How does a protein grip a surface where small hydrophobic side chains lie right beside charged ones? Covering a proline or a valine is favorable, but it can strip water from a neighboring aspartate, which then needs a new partner. That is the problem at this largely helical site on our target, a putative nuclease of a predicted toxin-antitoxin system from Hyphomicrobiales.

Here is the target, possibly one domain of the protein: MRFVVDMNLSPVWTDVLRSDGHDAVHWQDLGPRHARDEEILTRAGEDSRVILTADLDFGEAVVRGRLTAPSVVQLRCGNVDPAEVGQAVLAALREAGGALAGGAVLTIDKDRSRMRRGQQSTSSTDPSDG

And here is our starting binder, a nanobody: QVQLQESGGGSVQAGGSLKLSCAASGRTSGIQSMGWFRQAPGQDREFVATILSNGLTLYADSVKGRFTISRDNAKNTGYLQMNSLKPEDTAVYYCAAVALRNRYTGEYKNYWGQGTQVTVSS

Computed backbone of the complex, before any changes:
């Protein structure tokens, strides 16, 4: 998958993702370090990149805005040190697989991961993921 | 605030070995990781390997089993042992470190060395 790592996460997260075959960049290499969340969302959507972040605001923007892109992975592990949680995050990404598309919001915490969507596919008539 | 100096590059025949070194100086206490990237002519810079402060090693699939990254914390020096070299390993190899940009903000950034050429002839 293709990722952009938010400013609130260390650039080491790009190495973690790349070690598992992902294409990853850190926002510091794409735009201003003080960029508003809207700018990051727009750029990630245009570049077909999933946002990796420690902030819940991106996921909320996707859901409230009913966006079909970008998808967002939100880390709620408490400690976001790549050395401690990197392998667990990679495992959660592998389990999600292609479900991380179309404006998906994956939240990863210590024990589990959960997925929400912003698009109308949240309609209760279609079973989405199990 | 972190300066990186690569050494150990050179020419070798396919199947040979080289060991790259990267000496870090400046404000080295905040280094979170040290690693290596490479760039062949006409291609984008490619991740090779990284070693984290806790000793965890990360490798690109293309080098797993052939390359070994290590670090000597007392010398602030990282190493890349490259074995079973192939012509496609020919590139400029860049040392990289992730370290604090500023003590007061806690923000991390990448610092880069100047690069060292590795040439593998068939």
């Amino acid at each position: 998958m293709r990722f952009v790592v938010d400013m609130n996460l260390s650039p080491v997260w790009t190495d973690v993702l790349r070690s598992d075959g992902h294409d990853a960049v850190h926002w510091q290499d794409l735009g201003p370090r003080h960029a508003r969340d809207e700018e990051i969302l727009t750029r990630a959507g245009e570049d077909s990149r999933v946002i990796l972040t420690a902030d819940l605001d991106f996921g909320e923007a996707v859901v409230r805005g009913r966006l079909t892109a970008p998808s967002v992975v939100q880390l709620r592990c408490g400690n976001v040190d790549p050395a401690e949680v990197g392998q667990a995050v990679l495992a959660a990404l592998r389990e999600a697989g292609g479900a991380l598309a179309g404006g998906a919001v994956l939240t990863i915490d210590k024990d589990r991961s959960r997925m929400r969507r912003g698009q109308q596919s949240t309609s209760s008539t279609d079973p989405s993921d199990g | 605030q972190v300066q990186l100096q690569e050494s150990g590059g050179g020419s070798v025949q396919a199947g040979g070995s080289l060991k790259l070194s990267c000496a870090a100086s400046g404000r080295t206490s905040g280094i979170q990781s040290m690693g290596w990237f490479r760039q062949a002519p006409g291609q984008d810079r490619e991740f090779v390997a990284t070693i984290l402060s806790n000793g965890l090693t990360l490798y690109a699939d293309s080098v797993k089993g052939r390359f070994t990254i290590s670090r000597d914390n007392a010398k602030n020096t990282g190493y890349l042992q490259m074995n079973s070299l192939k012509p496609e390993d020919t590139a400029v190899y860049y040392c990289a470190a992730v370290a604090l940009r500023n003590r007061y903000t806690g923000e991390y950034k990448n610092y880069w060395g100047q690069g060292t050429q590795v040439t593998v002839s068939s």

Every structure and every change in binding that I describe is computed, and none has been measured. Residues are numbered sequentially along each chain, without an antibody scheme.

At the start, the binder's framework residue Phe47 lies against target Asp15, Arg18 and Ser19. Of the binding loops, CDR1 reaches target Ser10 and Val12, CDR2 covers the Asp15 region and Ala83, and CDR3 meets Pro11, Val12 and Arg33. Each trial modifies the running best and is compared with it.

We begin with Y108V, in CDR3, which is predicted to weaken binding greatly. The tyrosine rests against target Pro11, and with valine the model cannot place the binder reliably. Aromatic rings pack well on proline, and this particular design may depend on that contact. We keep the starting design.

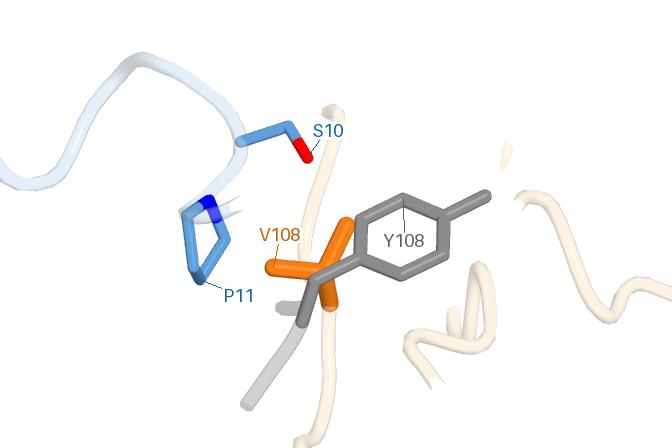
Y108V beside target Ser10 and Pro11, with the old side chain gray, the new one orange and target residues blue. In every panel, a dashed line is a polar contact in that particular model; only those that persist from model to model count as bonds in the text.

Next is L58H, in CDR2, and it scores far below the start. The leucine spans Asp15, Val16 and Ser19 on a target helix, whereas the histidine variant has no dependable docking geometry. A flat, polar ring is plausibly a poor substitute for leucine on that surface.

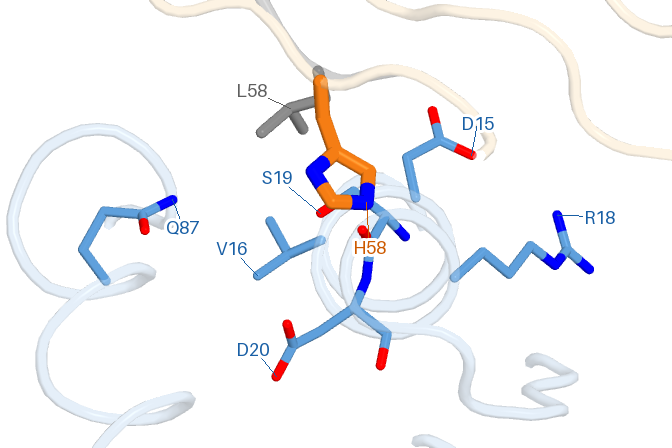
L58H laid onto the earlier design's pose, near target Asp15, Val16 and Ser19.

In CDR1, Q32M is predicted to weaken binding sharply. The glutamine hydrogen-bonds to target Ser10 and touches Val12, while methionine holds no lasting contact. The two are similar in length, so the polar tip is probably what matters.

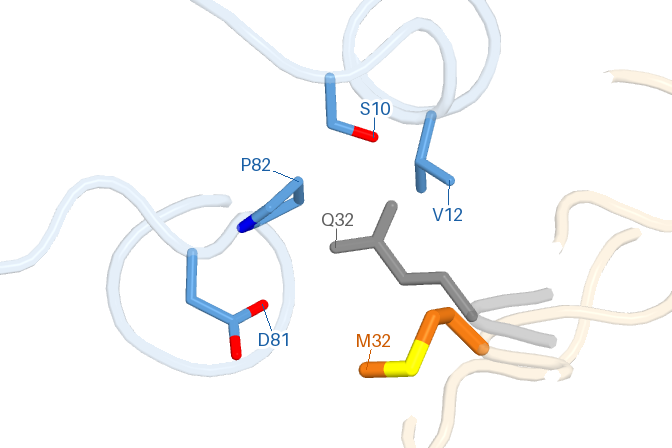
Q32M with target Ser10, Val12, Asp81 and Pro82.

The combination L52T/L56Y/L58P/V98A scores far below the start. In the original, binder Leu52 sits on target Ala83, Leu56 grazes Gln87, Leu58 lies along the helix, and Val98 covers Pro11 and Val12. The variant cannot be docked with confidence. Lost hydrophobic bulk or backbone strain from proline could be responsible, but we cannot separate the replacements.

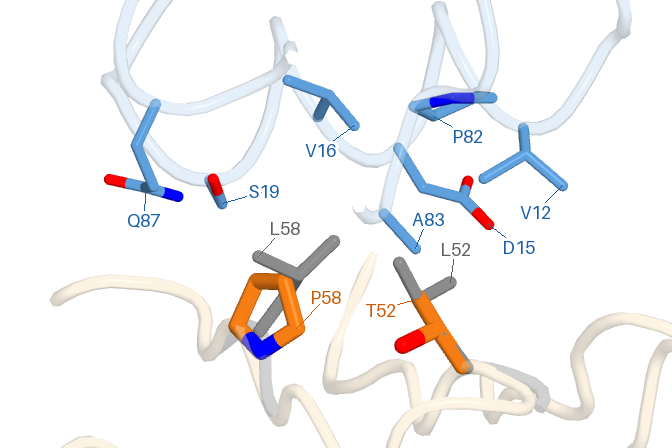
L58P and L52T laid onto the earlier pose, with target Asp15, Val16, Ser19 and Ala83.

For N54S/E107Y/Y108H/K109L, the prediction is much weaker binding. Binder position 54 keeps only a glancing contact with target Ala83, and position 107 trades its salt bridge to target Arg33 for a hydrogen bond and packing. The new His108 touches target Ser10 as well as Pro11, while position 109 stays unengaged. Losing the charge pair is one possible cause. The start remains the running best.

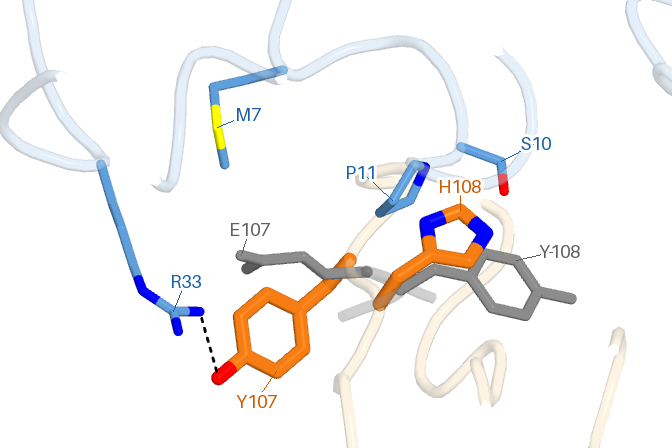
Y108H and E107Y with target Ser10, Pro11 and Arg33.

Now take Q32E/S53W/L56I/G106N, which is predicted to strengthen binding. Binder Glu32 keeps the hydrogen bond to target Ser10, though it comes off Val12. Where binder Ser53 has no stable partner, tryptophan hydrogen-bonds to target Asp81 and lies against Asp81, Ala83 and Glu84. The faint contact at binder position 56 moves from target Gln87 to Ala83. Binder Asn106 newly reaches target Asn8, and the unchanged Ser33 settles against target Val12.

Tryptophan makes an appealing explanation, since its ring offers both a broad surface and an NH for a carboxylate, but no variant isolates it. All four replacements go forward as the running best.

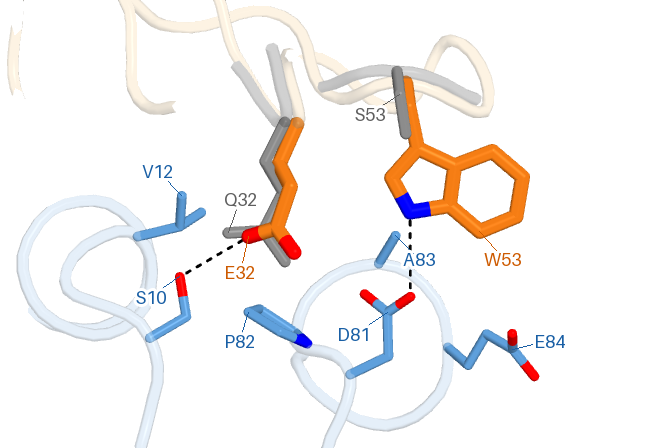
Q32E and S53W with target Ser10, Val12, Asp81, Ala83 and Glu84.

On this background, Y108W scores about level with the running best. The tyrosine here touches target Ser10 and Pro11. Tryptophan adds Leu9, while binder Trp53 loses touch with target Glu84. The gain and loss may offset each other, and we retain tyrosine.

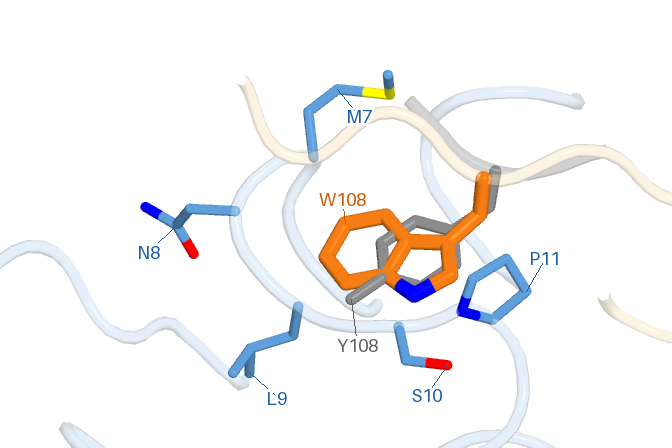
Y108W alongside target Leu9, Ser10 and Pro11.

Over in CDR2, T50K is predicted to weaken binding greatly. The threonine sits against target Asp15 and hydrogen-bonds to it. You might expect lysine to suit an aspartate, yet the model finds no convincing placement for this variant. The space may fit a short hydroxyl-bearing side chain better than a long, charged one.

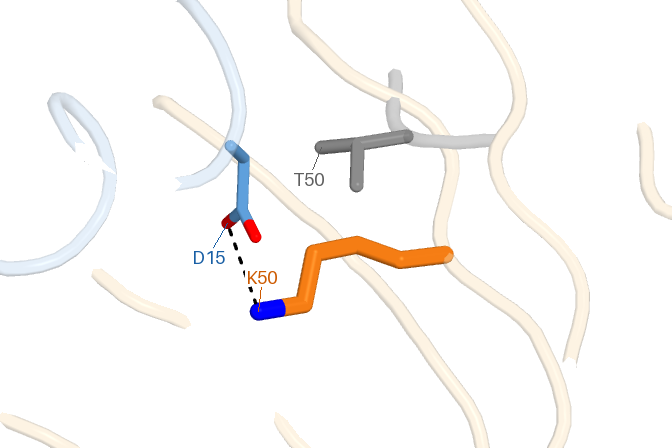
T50K next to target Asp15.

S33Y/N54L/I56L/Y108M scores far below the running best. Beforehand, binder Ser33 touches target Val12, Asn54 hydrogen-bonds to the backbone of Ala83, Ile56 brushes that alanine, and Tyr108 covers Ser10 and Pro11. Afterward, the binder's position is uncertain. Crowding at position 33 and loss of the amide at 54 are both candidates, and neither is tested alone here.

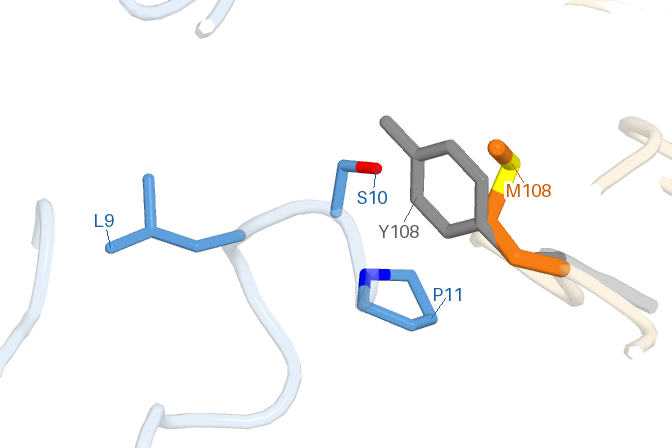
Y108M laid onto the earlier pose, beside target Leu9, Ser10 and Pro11.

With V98I, in CDR3, predicted binding weakens by a large margin. Isoleucine meets target Pro11 and Val12 just as valine does, but contacts disappear elsewhere. Binder Thr50 loses its hydrogen bond to target Asp15, Asn110 loses its own to Gln28, and Asn106 leaves Asn8. I infer that even one extra carbon here can disturb how the binder sits.

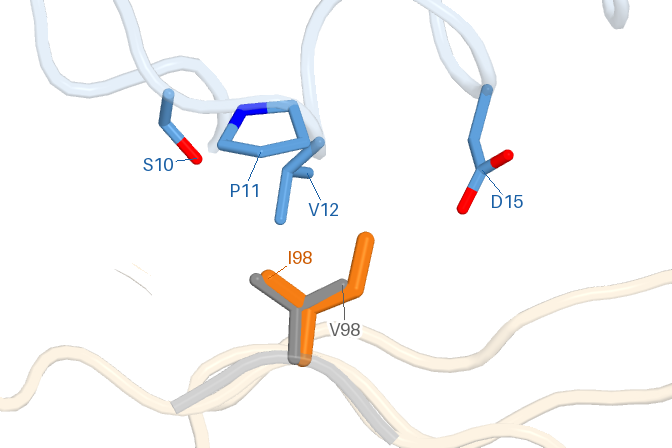
V98I with target Ser10, Pro11, Val12 and Asp15.

Back in CDR1, E32G scores far below the running best. Glycine removes the side chain that hydrogen-bonds to target Ser10, and no reliable complex emerges. Together with the methionine result, this suggests that the position needs a polar group with some reach. Glycine may also loosen the loop.

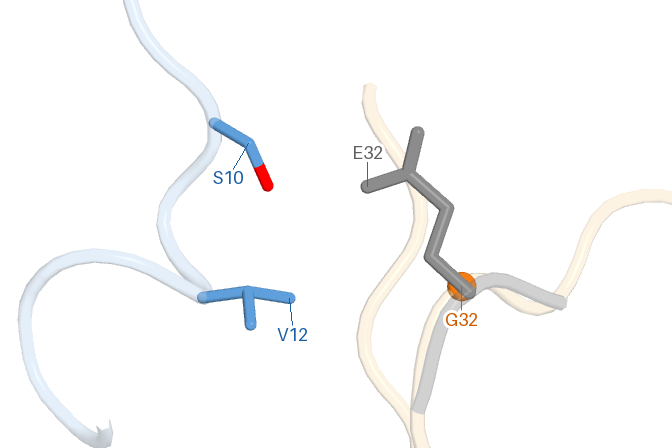
E32G laid onto the earlier pose, near target Ser10 and Val12.

The replacement T50R is predicted to weaken binding severely. Arginine exchanges threonine's hydrogen bond to target Asp15 for a salt bridge, and also reaches Val12. Meanwhile, binder Ser33 comes away from target Val12, and Asn110 loses its hydrogen bond to target Gln28. As with lysine, accommodating a long side chain seems to cost more than its charge repays.

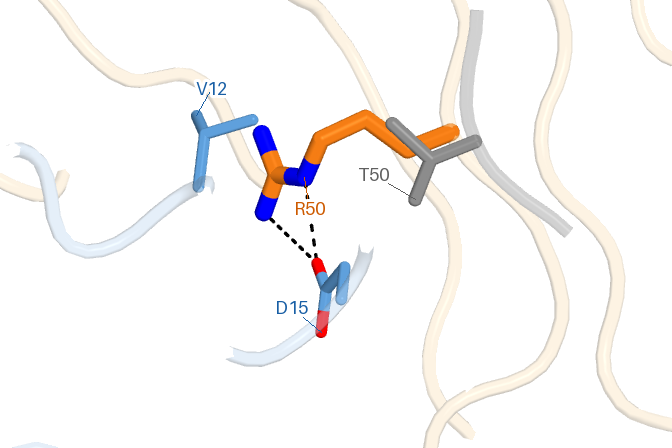
T50R with target Val12 and Asp15.

Then comes N54V/I56T/L58I/V98Y, which scores far below the running best. Binder Tyr98 keeps target Pro11 and Val12 and adds a hydrogen bond to Asp15, and Thr56 sits more fully on target Ala83. But binder Val54 loses that alanine, and Ile58 retains only Val16 of the target helix. The whole binder shifts, breaking its hydrogen bonds from Glu32 to target Ser10 and from Trp53 to Asp81, along with the contact from Ser33 to Val12. Bulk at position 98 could contribute, as the isoleucine trial suggests.

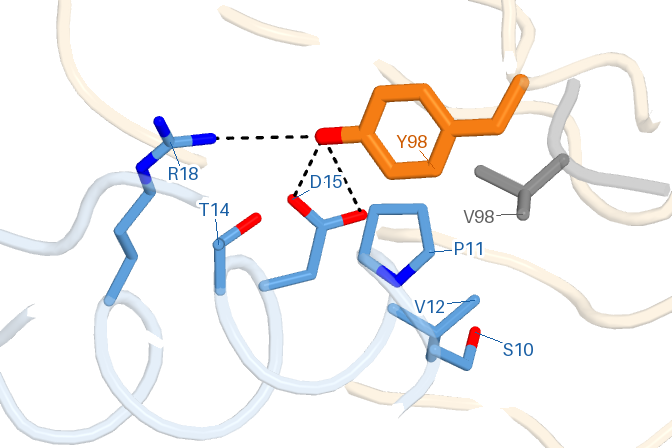
V98Y among target Pro11, Val12, Thr14 and Asp15.

Much weaker binding is predicted for L52M/N54L/L58Y/Y108N. In the running best, binder Leu52 and Asn54 hold target Ala83, Leu58 spans Asp15, Val16 and Ser19, and Tyr108 meets Ser10 and Pro11. With all of these altered, the model settles on no trustworthy arrangement, so the contacts cannot tell us which replacement matters most.

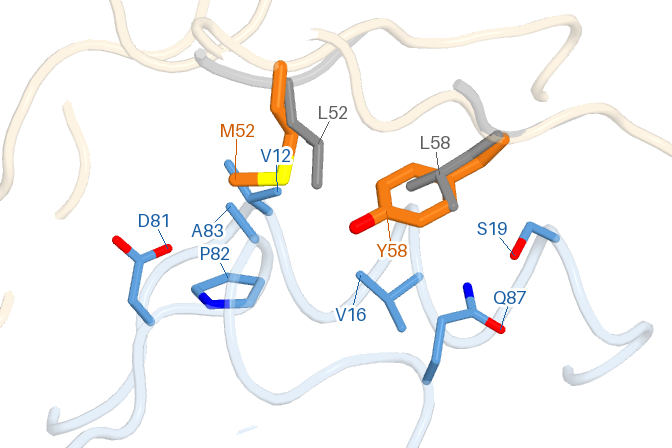
L58Y and L52M laid onto the earlier pose, with target Val16, Ser19, Ala83 and Gln87.

S33N, in CDR1, scores far below the running best. The serine fits against target Val12, and asparagine leaves the docking unresolved. A larger polar group may be hard to bury beside that valine. A size limit would also fit the earlier combination containing tyrosine here.

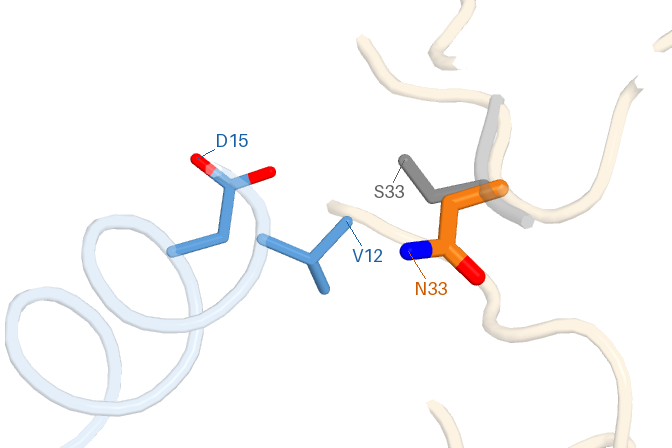
S33N laid onto the earlier pose, near target Val12 and Asp15.

In CDR3, N110R is predicted to strengthen binding. The asparagine hydrogen-bonds to target Gln28. Arginine instead forms a salt bridge with target Asp15 and a hydrogen bond to the backbone of Pro11. From this position, a long cation apparently has room to reach the aspartate.

There are possible costs. Like charges approach each other, with binder Arg110 near target Arg18, Glu32 near Asp81, and Arg101 near Arg33. Binder Ser33, Asn106 and Tyr108 also let go of target Val12, Asn8 and Pro11, respectively. However, binder Glu107 regains its salt bridge with target Arg33, and the gains seem to prevail. Arg110 joins the running best.

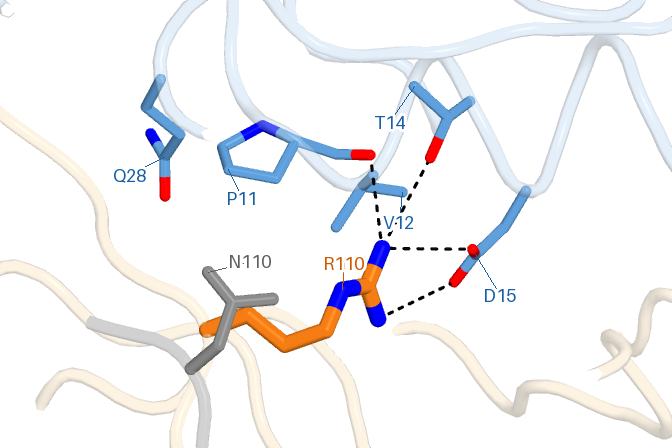
N110R with target Pro11, Asp15 and Gln28.

Now we revisit Y108V, and it scores about the same as the running best. Tyrosine here touches only target Ser10, and valine touches Pro11 instead. The same replacement carries a large predicted penalty in the starting design, so the contacts acquired since may make the ring dispensable. The running best keeps its tyrosine.

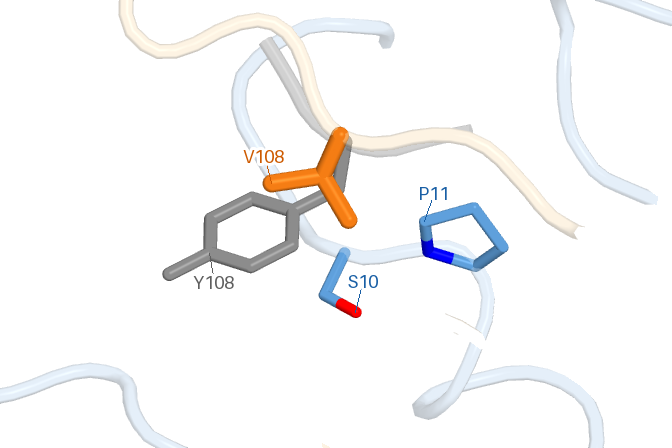
Y108V with target Ser10 and Pro11.

The best design overall therefore carries Q32E/S53W/L56I/G106N/N110R. It scores far above the start, and its interface is predicted with confidence.

Here is its sequence: QVQLQESGGGSVQAGGSLKLSCAASGRTSGIESMGWFRQAPGQDREFVATILWNGITLYADSVKGRFTISRDNAKNTGYLQMNSLKPEDTAVYYCAAVALRNRYTNEYKRYWGQGTQVTVSS

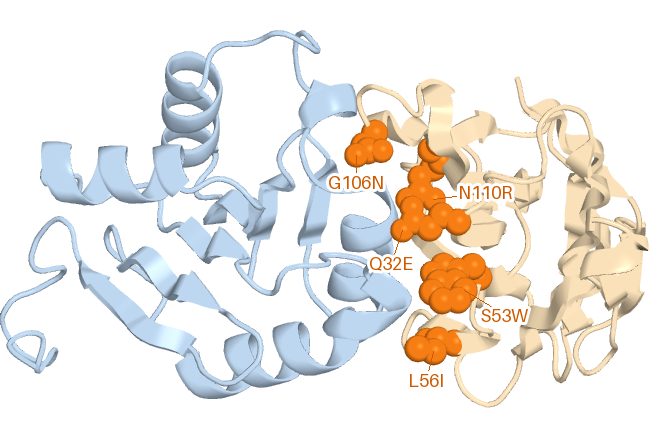
The whole final complex, with the target pale blue, the binder pale orange and side chains that differ from the start as orange spheres.

So what does this target want from a binder? Around target Asp15, the predictions favor a short hydrogen-bonding threonine at binder position 50 and an arginine reaching in from 110. Along the same helix, they favor closely fitted hydrophobic side chains, with binder Val98 on target Pro11 and Val12, and Leu58 across Asp15, Val16 and Ser19. Binder Phe47 lies on that helix too, though it is never varied.

Toward the edges, the predictions favor glutamine or glutamate at binder position 32, to hydrogen-bond with target Ser10. The best design also sets Trp53 against target Asp81, Leu52 and Asn54 at Ala83, and Glu107 opposite Arg33, although those positions are changed only in combinations. Binder position 108 tolerates some variation in the higher-scoring designs.

The predictions argue against long cations at binder position 50, added bulk at 33 or 98, histidine at 58, and loss of the polar tip at 32. On this surface, a new contact appears to help only when the rest of the binder can stay well seated.